# Mutating a nanobody against a Mucilaginibacter NTF2 fold domain-containing protein

The target was an NTF2 fold domain-containing protein from Mucilaginibacter.

Target sequence: MPANEVKAYVTAGLNGQKQYPRKYPVSPIKITDEKSFVKAAEAALFPVYGEKKIKAERPYTVGNADCYWLMTGHLWSDLGGVFYIMINAKTGQVIYLTHGK

Starting nanobody, numbered sequentially like the target: DVQLVESGGGLVQAGGSLRLSCAASGFTVPILQSYWGRQAPGKGREWVSGIDWNGRVKAYASSVKGRFTISRDNAKNTLYLQMNNLKPEDTALYYCVKLQLEFNPTTGLLETIPYWGQGTQVTVSS

The two are predicted to dock like this:
């Protein structure tokens, strides 16, 4: 995902958190690259939505701008939605964690 | 305004080929995925083929795999479907769908929102 597009989603997510504060976990997994981010993102998603459901949305779309990392799944049918997660790699704080319907 | 316009449909004999196009405009946020769907007369909608934002991931319904090829041209903001070895069963209205994340100010969440066009008719004669 191009960096300018990632920054737009980061801005939207931070504004949403400011306007509608939500408590999300802090990732214990150190994020230093895409591989470690995917690991951290799955670890946050699996307890909430189920491992089978999240893995069925592979391959993932990953983006990064500065310390922010985001990931979303793929929709393989005309019905349903996809997950979306954003993590601040500097702090490990999950900023957004949601799944469309 | 968001607009999706399909073109390239028509009448073709079995075994023939068509190339569908879907031109997109008016999108203000990134498009995550695109796909082609189709609807035959009197039947439900069927997902046909999908492609991710950078064209690296492509997927096909089993009924079209090996005959259809999805592609995109990001410079033209256009999605394509190359359809080869067409069969009468492929007769349908073909429509493109673009998925994007949009901020919902009522919930404060990013949501997956589909946009679709009117479709282009493909008719395959035996």
């Amino acid at each position: 995902m191009p960096a300018n597009e990632v920054k737009a989603y980061v801005t939207a997510g931070l504004n949403g958190q400011k306007q509608y504060p939500r408590k999300y976990p802090v990732s214990p997994i150190k994020i230093t690259d895409e591989k470690s981010f995917v690991k951290a993102a799955e670890a946050a998603l699996f307890p909430v939505y189920g491992e089978k459901k999240i893995k069925a949305e592979r391959p993932y779309t990953v983006g990064n701008a500065d310390c922010y990392w985001l990931m979303t799944g793929h929709l393989w049918s005309d019905l349903g939605g996809v997950f979306y997660i954003m993590i601040n790699a500097k702090t490990g704080q999950v900023i957004y964690l949601t799944h469309g319907k | 305004d968001v607009q999706l316009v399909e073109s390239g449909g028509g009448l073709v004999q079995a075994g023939g080929s068509l190339r569908l196009s879907c031109a997109a405009s008016g999108f203000t946020v990134p498009i995550l995925q695109s796909y082609w769907g189709r609807q035959a007369p009197g039947k439900g909608r069927e997902w046909v083929s999908g492609i991710d934002w950078n064209g690296r991931v492509k997927a096909y319904a089993s009924s079209v795999k090996g005959r259809f090829t999805i592609s995109r041209d990001n410079a033209k903001n256009t999605l394509y479907l190359q359809m080869n070895n067409l069969k009468p069963e492929d007769t349908a209205l073909y429509y493109c769908v673009k998925l994007q994340l949009e901020f919902n100010p009522t919930t404060g969440l990013l949501e997956t929102i589909p946009y679709w066009g009117q479709g282009t008719q493909v008719t395959v004669s035996s």

All structures and outcomes were computed rather than measured, with changes in binding read from how a structure prediction model scored each variant's interface.

## V29S, P30F and L110F

The V29S, P30F, L110F mutant scored above the starting design and was carried forward. In CDR1, Phe30 kept proline's contact with target Tyr9 and added Met1 and Glu5, while position 29 made no stable contact before or after. In CDR3, Leu110 had only grazed the target, whereas Phe110 packed against its Ala12, Gly13, Tyr84 and Tyr96. The larger rings plausibly covered more surface, though neither was tested alone.

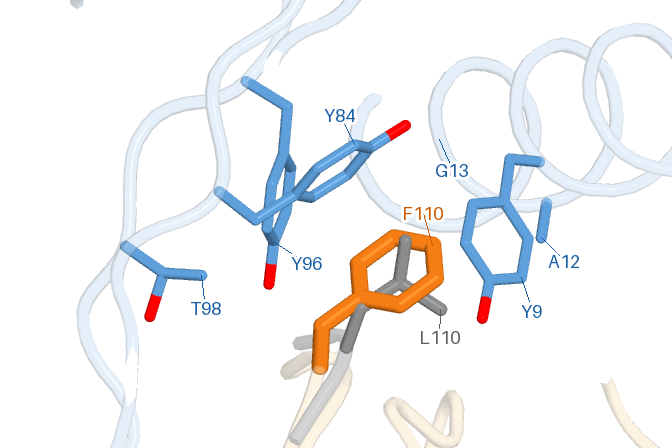
L110F near target Ala12, Tyr84 and Tyr96, with the old side chain gray, the new one orange and target residues blue. These views use one predicted model apiece and draw its polar contacts as dashes; some don't hold up in repeat predictions, and the text doesn't count them.

## G50W and T112W

The calculation disfavored G50W with T112W relative to the best design so far. Trp50 in CDR2 reached target Pro59 and His74, which glycine had not. However, Trp112 in CDR3 lost threonine's hydrogen bond to the target's Val82 backbone, and several neighboring contacts disappeared. Two bulky rings may have crowded the interface.

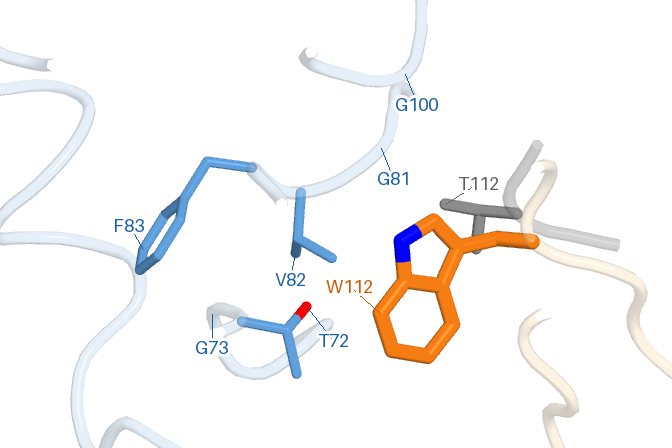
T112W beside target Thr72, Gly81 and Val82.

## F30Y, L101Y and T107Y

Together, F30Y, L101Y and T107Y were inferior by the score. Tyr30 held target Tyr9 and gained Ala8 but released Met1 and Glu5. In CDR3, Tyr101 reached target Tyr96 but lost leucine's backbone hydrogen bond to Tyr9, while position 107 remained peripheral. The new packing apparently did not repay the losses.

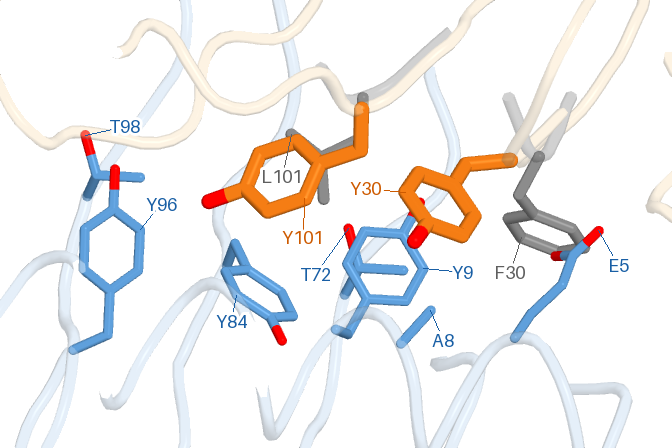
L101Y and F30Y with target Glu5, Ala8, Tyr9 and Tyr96.

## Y35H and W53L

Combining Y35H and W53L gave a mutant that scored far below the best design so far. Trp53 in CDR2 had covered target Met1 and Pro2, and the smaller leucine made no lasting contact, a possible cause. Position 35 in CDR1 touched the target only lightly with either side chain.

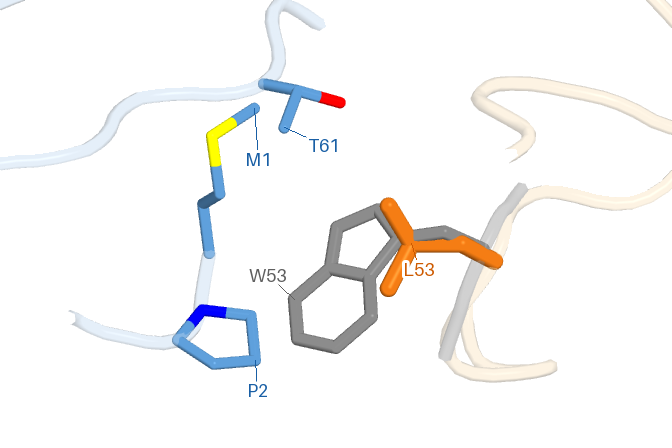
W53L near target Met1, Pro2 and Thr61.

## I51Y and L101M

I51Y with L101M was strongly disfavored by the calculation. Ile51 in CDR2 had made no consistent target contact, while Leu101 had packed against target Tyr9 and Tyr84. The model could not place this mutant reliably, so contacts could not explain the drop.

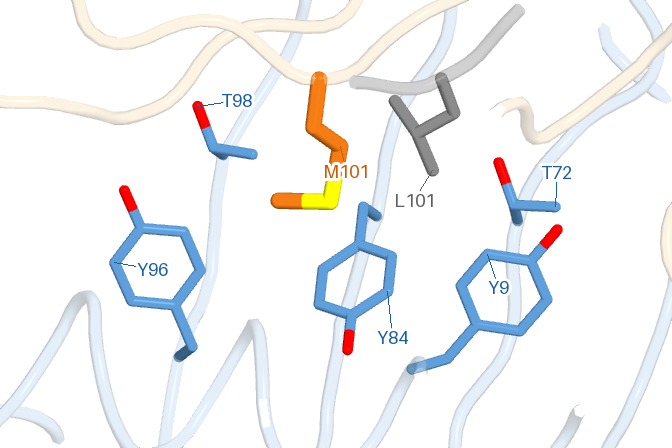
L101M near target Tyr9, Thr72 and Tyr84.

## K58I and P114L

The K58I, P114L mutant was superior by the score and became the best design so far. Leu114 in CDR3 packed against target Leu75, a hydrophobic pairing that proline had not made. Position 58 in CDR2 had no stable contact either way, so any contribution from it was unexplained.

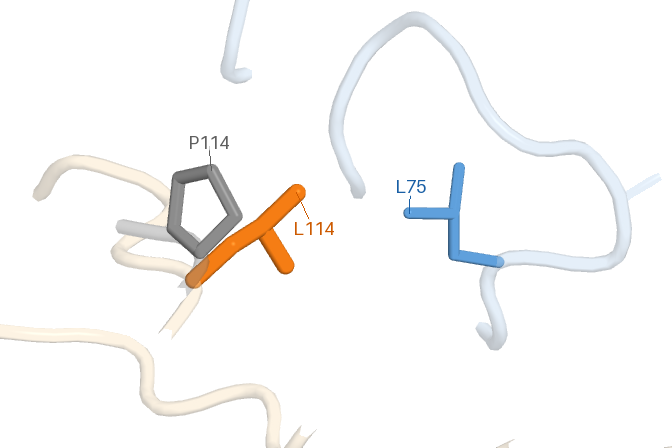
P114L beside target Leu75.

## T106N and F110L

T106N with F110L scored about level with the best design so far and was not kept. Asn106 in CDR3 preserved the backbone hydrogen bond to target Tyr20. Leu110 gave up target Ala12 and Gly13 but retained Tyr9, Tyr84 and Tyr96, suggesting that a ring at 110 was not essential in this background.

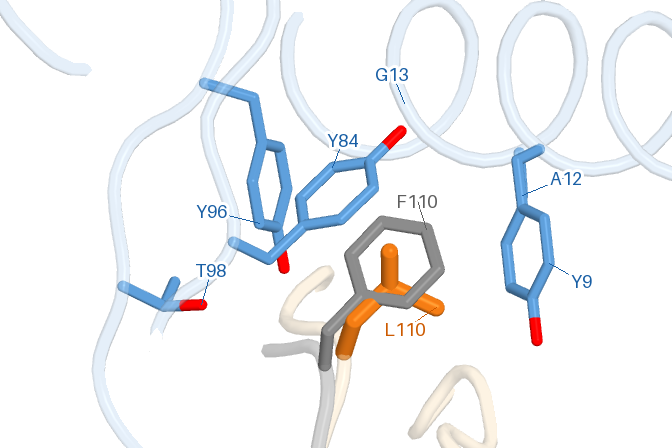
F110L among target Tyr9, Ala12, Gly13, Tyr84 and Tyr96.

## P105G, T107S and G108Y

The calculation was essentially indifferent to P105G, T107S and G108Y, all in CDR3, and they were set aside. Tyr108 added packing against target Gln19 and Tyr20 but lost a backbone hydrogen bond to Arg22. Gly105 lost proline's backbone bond to target Tyr20, and position 107 stayed marginal. Gains and losses may have canceled.

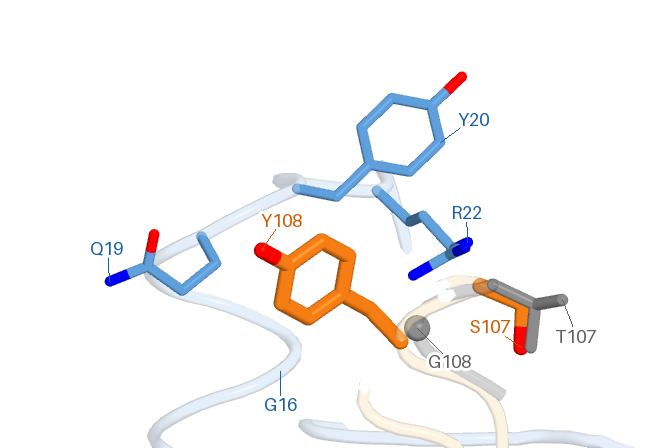
G108Y and T107S near target Gln19, Tyr20 and Arg22.

## G50R and T106D

With G50R and T106D, the mutant scored far above the best design so far and replaced it. Gly50 had merely brushed target Trp76. Arg50 packed against it and hydrogen-bonded to target His74 and the backbone of Leu75 and Trp76, as suits a long side chain with several donors. Asp106 simply kept the backbone bond to target Tyr20. Arginine therefore seemed the likelier contributor, although it was never isolated.

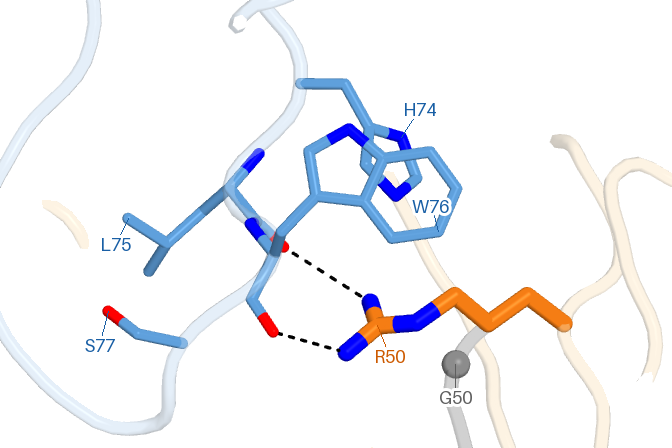
G50R beside target His74, Leu75 and Trp76.

## F103D and L109Y

F103D and L109Y in CDR3 proved far inferior by the score. Phe103 had lain against target Ala12 and Gly16, and Leu109 against target Thr98 and Lys101. A charged aspartate would poorly suit the small helix residues, but no dependable binding pose emerged to support that explanation.

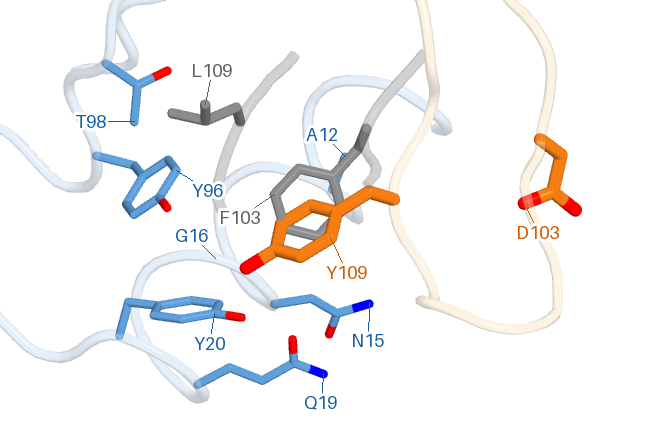
L109Y and F103D, laid onto the earlier design's pose, near target Ala12, Gly16 and Thr98.

## Q33N, G108R and F110L

The calculation heavily disfavored Q33N, G108R and F110L together. Gln33 in CDR1 had hydrogen-bonded to target His74 and the Leu75 backbone, and the shorter asparagine made neither bond. Arg108 traded a backbone bond to target Tyr96 for packing on Tyr20, Leu110 lost target Tyr84, and the binder shifted. Since F110L had been tolerated earlier, the other mutations were more suspect.

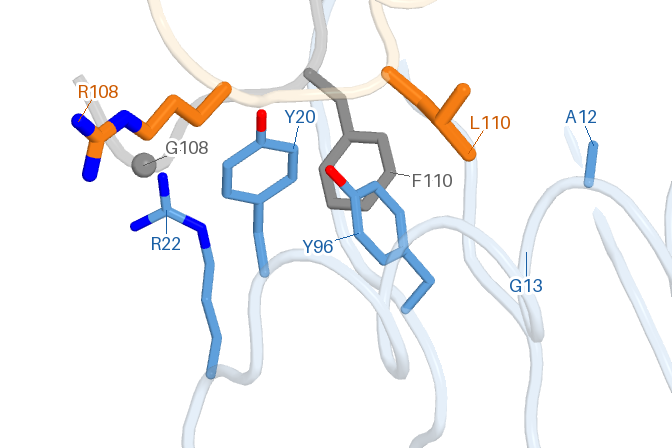
F110L and G108R near target Ala12, Tyr20 and Tyr96, with the old binder laid onto the new pose.

## F30L, L101F and P105G

The F30L, L101F, P105G mutant scored well below the best design so far. Leu30 lost target Met1, Pro2 and Glu5, and Phe101 exchanged target Tyr9, Thr72 and Val82 for Tyr84. Gly105 again lacked the bond to target Tyr20. The binder moved, perhaps because several anchors changed at once.

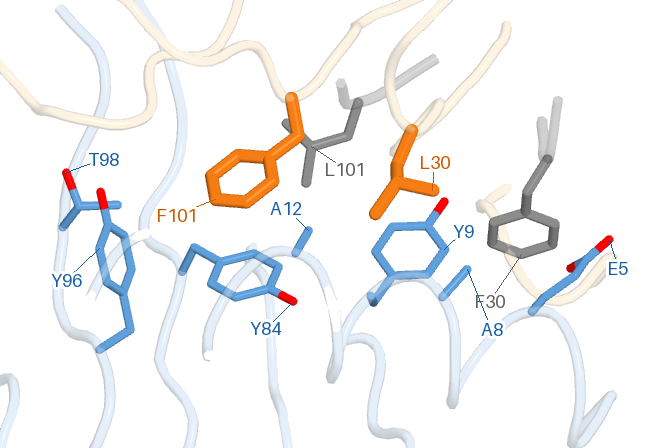
L101F and F30L with target Glu5, Ala8, Tyr9 and Tyr84.

## W53I and F103N

W53I with F103N was markedly inferior by the score. Ile53 still covered target Met1 and Pro2 and added Glu5, although binder Phe30 lost the first two. Asn103 only skimmed target Ala12 and Gly16, consistent with that surface preferring a broad nonpolar partner.

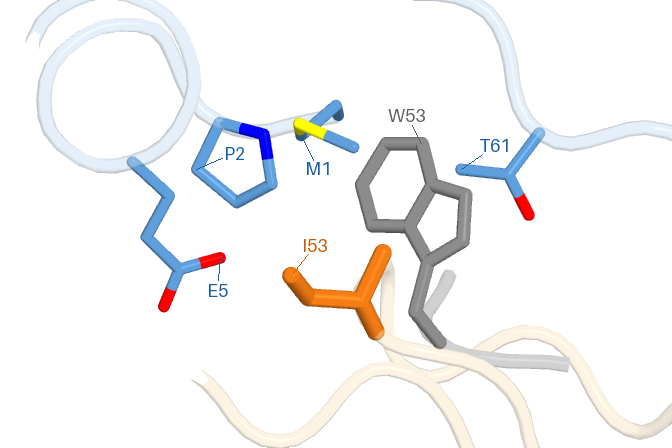
W53I beside target Met1, Pro2 and Glu5.

## Y35F and L109P

Pairing Y35F with L109P was strongly disfavored by the calculation. Tyr35 had hydrogen-bonded to target Asp78, which phenylalanine, lacking the hydroxyl, could not do. Pro109 contacted target Tyr96 in place of leucine's Thr98 and Lys101, and its rigidity may have reshaped CDR3.

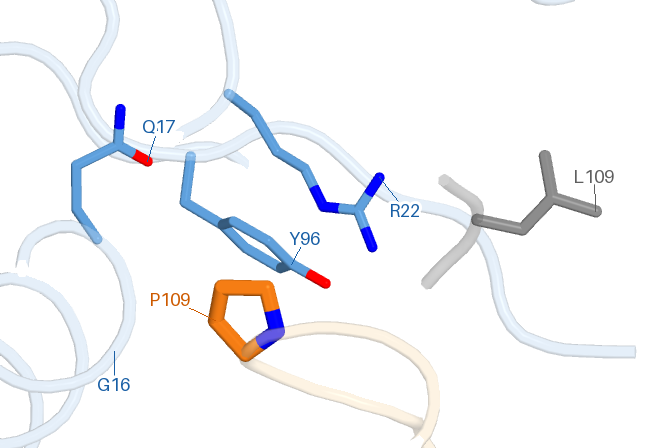
L109P near target Arg22 and Tyr96, with the old binder laid onto the new pose.

## I58V and T112L

I58V and T112L scored far below the best design so far. Ile58 had by then settled against target Pro59 and Trp76, and valine kept both. Leu112 retained packing on target Leu75 and Val82 but lost threonine's hydrogen bond to the Gly80 backbone. As with T112W, the missing hydroxyl offered a plausible reason.

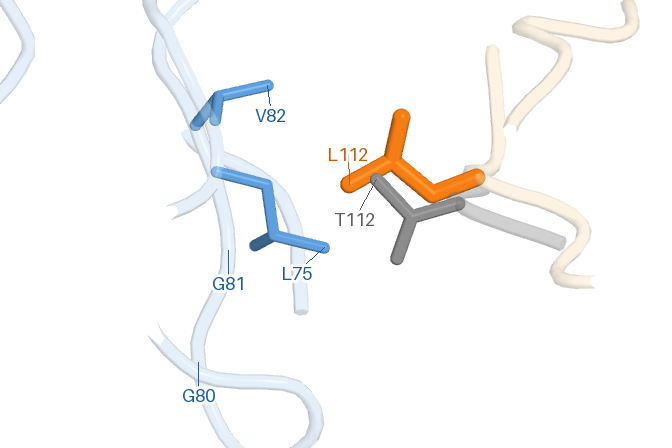
T112L among target Leu75, Gly80, Gly81 and Val82.

## A59I and P105L

By the score, A59I with P105L was greatly inferior. Ala59 in CDR2 had rested against target Trp76, whereas the bulkier isoleucine met target Pro59 as the binder shifted. Leu105 lost the backbone bond to target Tyr20. That bond had gone without net cost in an earlier mutant, so added bulk at either site seemed a likelier cause.

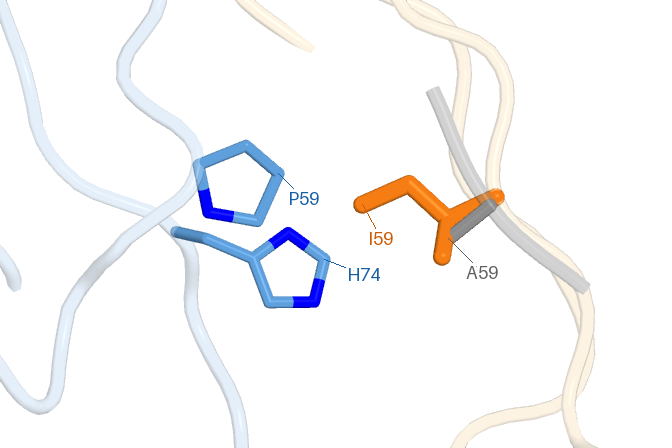
A59I near target Pro59 and His74, with the old binder laid onto the new pose.

## F30R and Y35H

The calculation sharply disfavored F30R with Y35H. Arg30 kept target Tyr9 and gained a backbone bond to it, but lost Met1, Pro2 and Glu5. His35, shorter than tyrosine, no longer hydrogen-bonded to target Asp78. Either loss could have mattered.

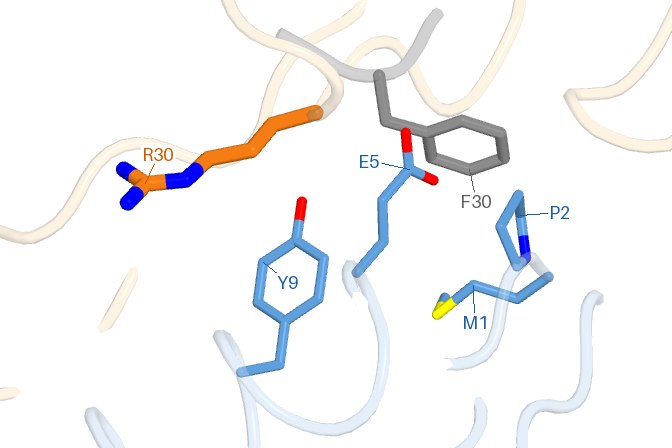
F30R beside target Met1, Pro2, Glu5 and Tyr9.

## The overall best design

The best design carried V29S, P30F, G50R, K58I, T106D, L110F and P114L. It scored far above the start, with a confidently predicted interface.

Final sequence: DVQLVESGGGLVQAGGSLRLSCAASGFTSFILQSYWGRQAPGKGREWVSRIDWNGRVIAYASSVKGRFTISRDNAKNTLYLQMNNLKPEDTALYYCVKLQLEFNPDTGLFETILYWGQGTQVTVSS

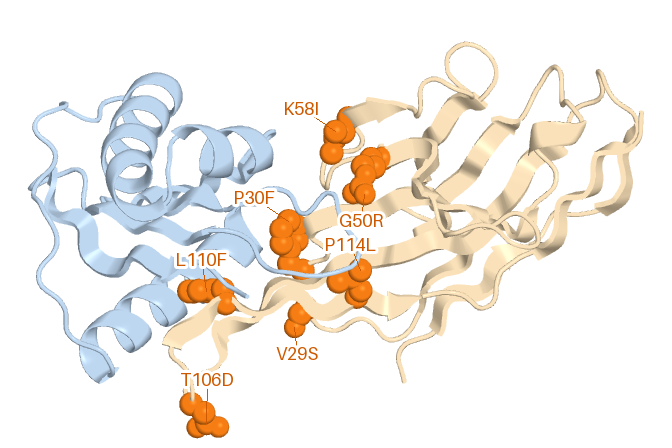
The final complex, with the target pale blue, the binder pale orange and side chains differing from the start as orange spheres.

## What this target wants from a binder

The predictions favored broad nonpolar side chains against the target's N-terminus and helix: binder Phe30 and Trp53 over Met1 and Pro2, Leu101 against Tyr9, and Phe103 over Ala12 and Gly16. Binder Leu109 covered target Thr98 and Lys101, while phenylalanine or leucine at 110 could serve against target Tyr84 and Tyr96.

Along the target loop from His74 to Val82, they favored hydrogen-bond donors of suitable reach: binder Gln33 and Arg50 for His74 and the nearby backbone, Tyr35 and framework Arg45 for Asp78, and Thr112 for the Gly80 backbone. Binder Trp47, Ile58 and Ala59 packed around target Trp76.

The predictions argued against polar replacements at binder positions 30 and 103, smaller side chains at 33, 35 and 53, aromatics at 101, extra bulk at 59, and removing the hydroxyl at 112. Because mutations always came in groups, each preference remained an inference.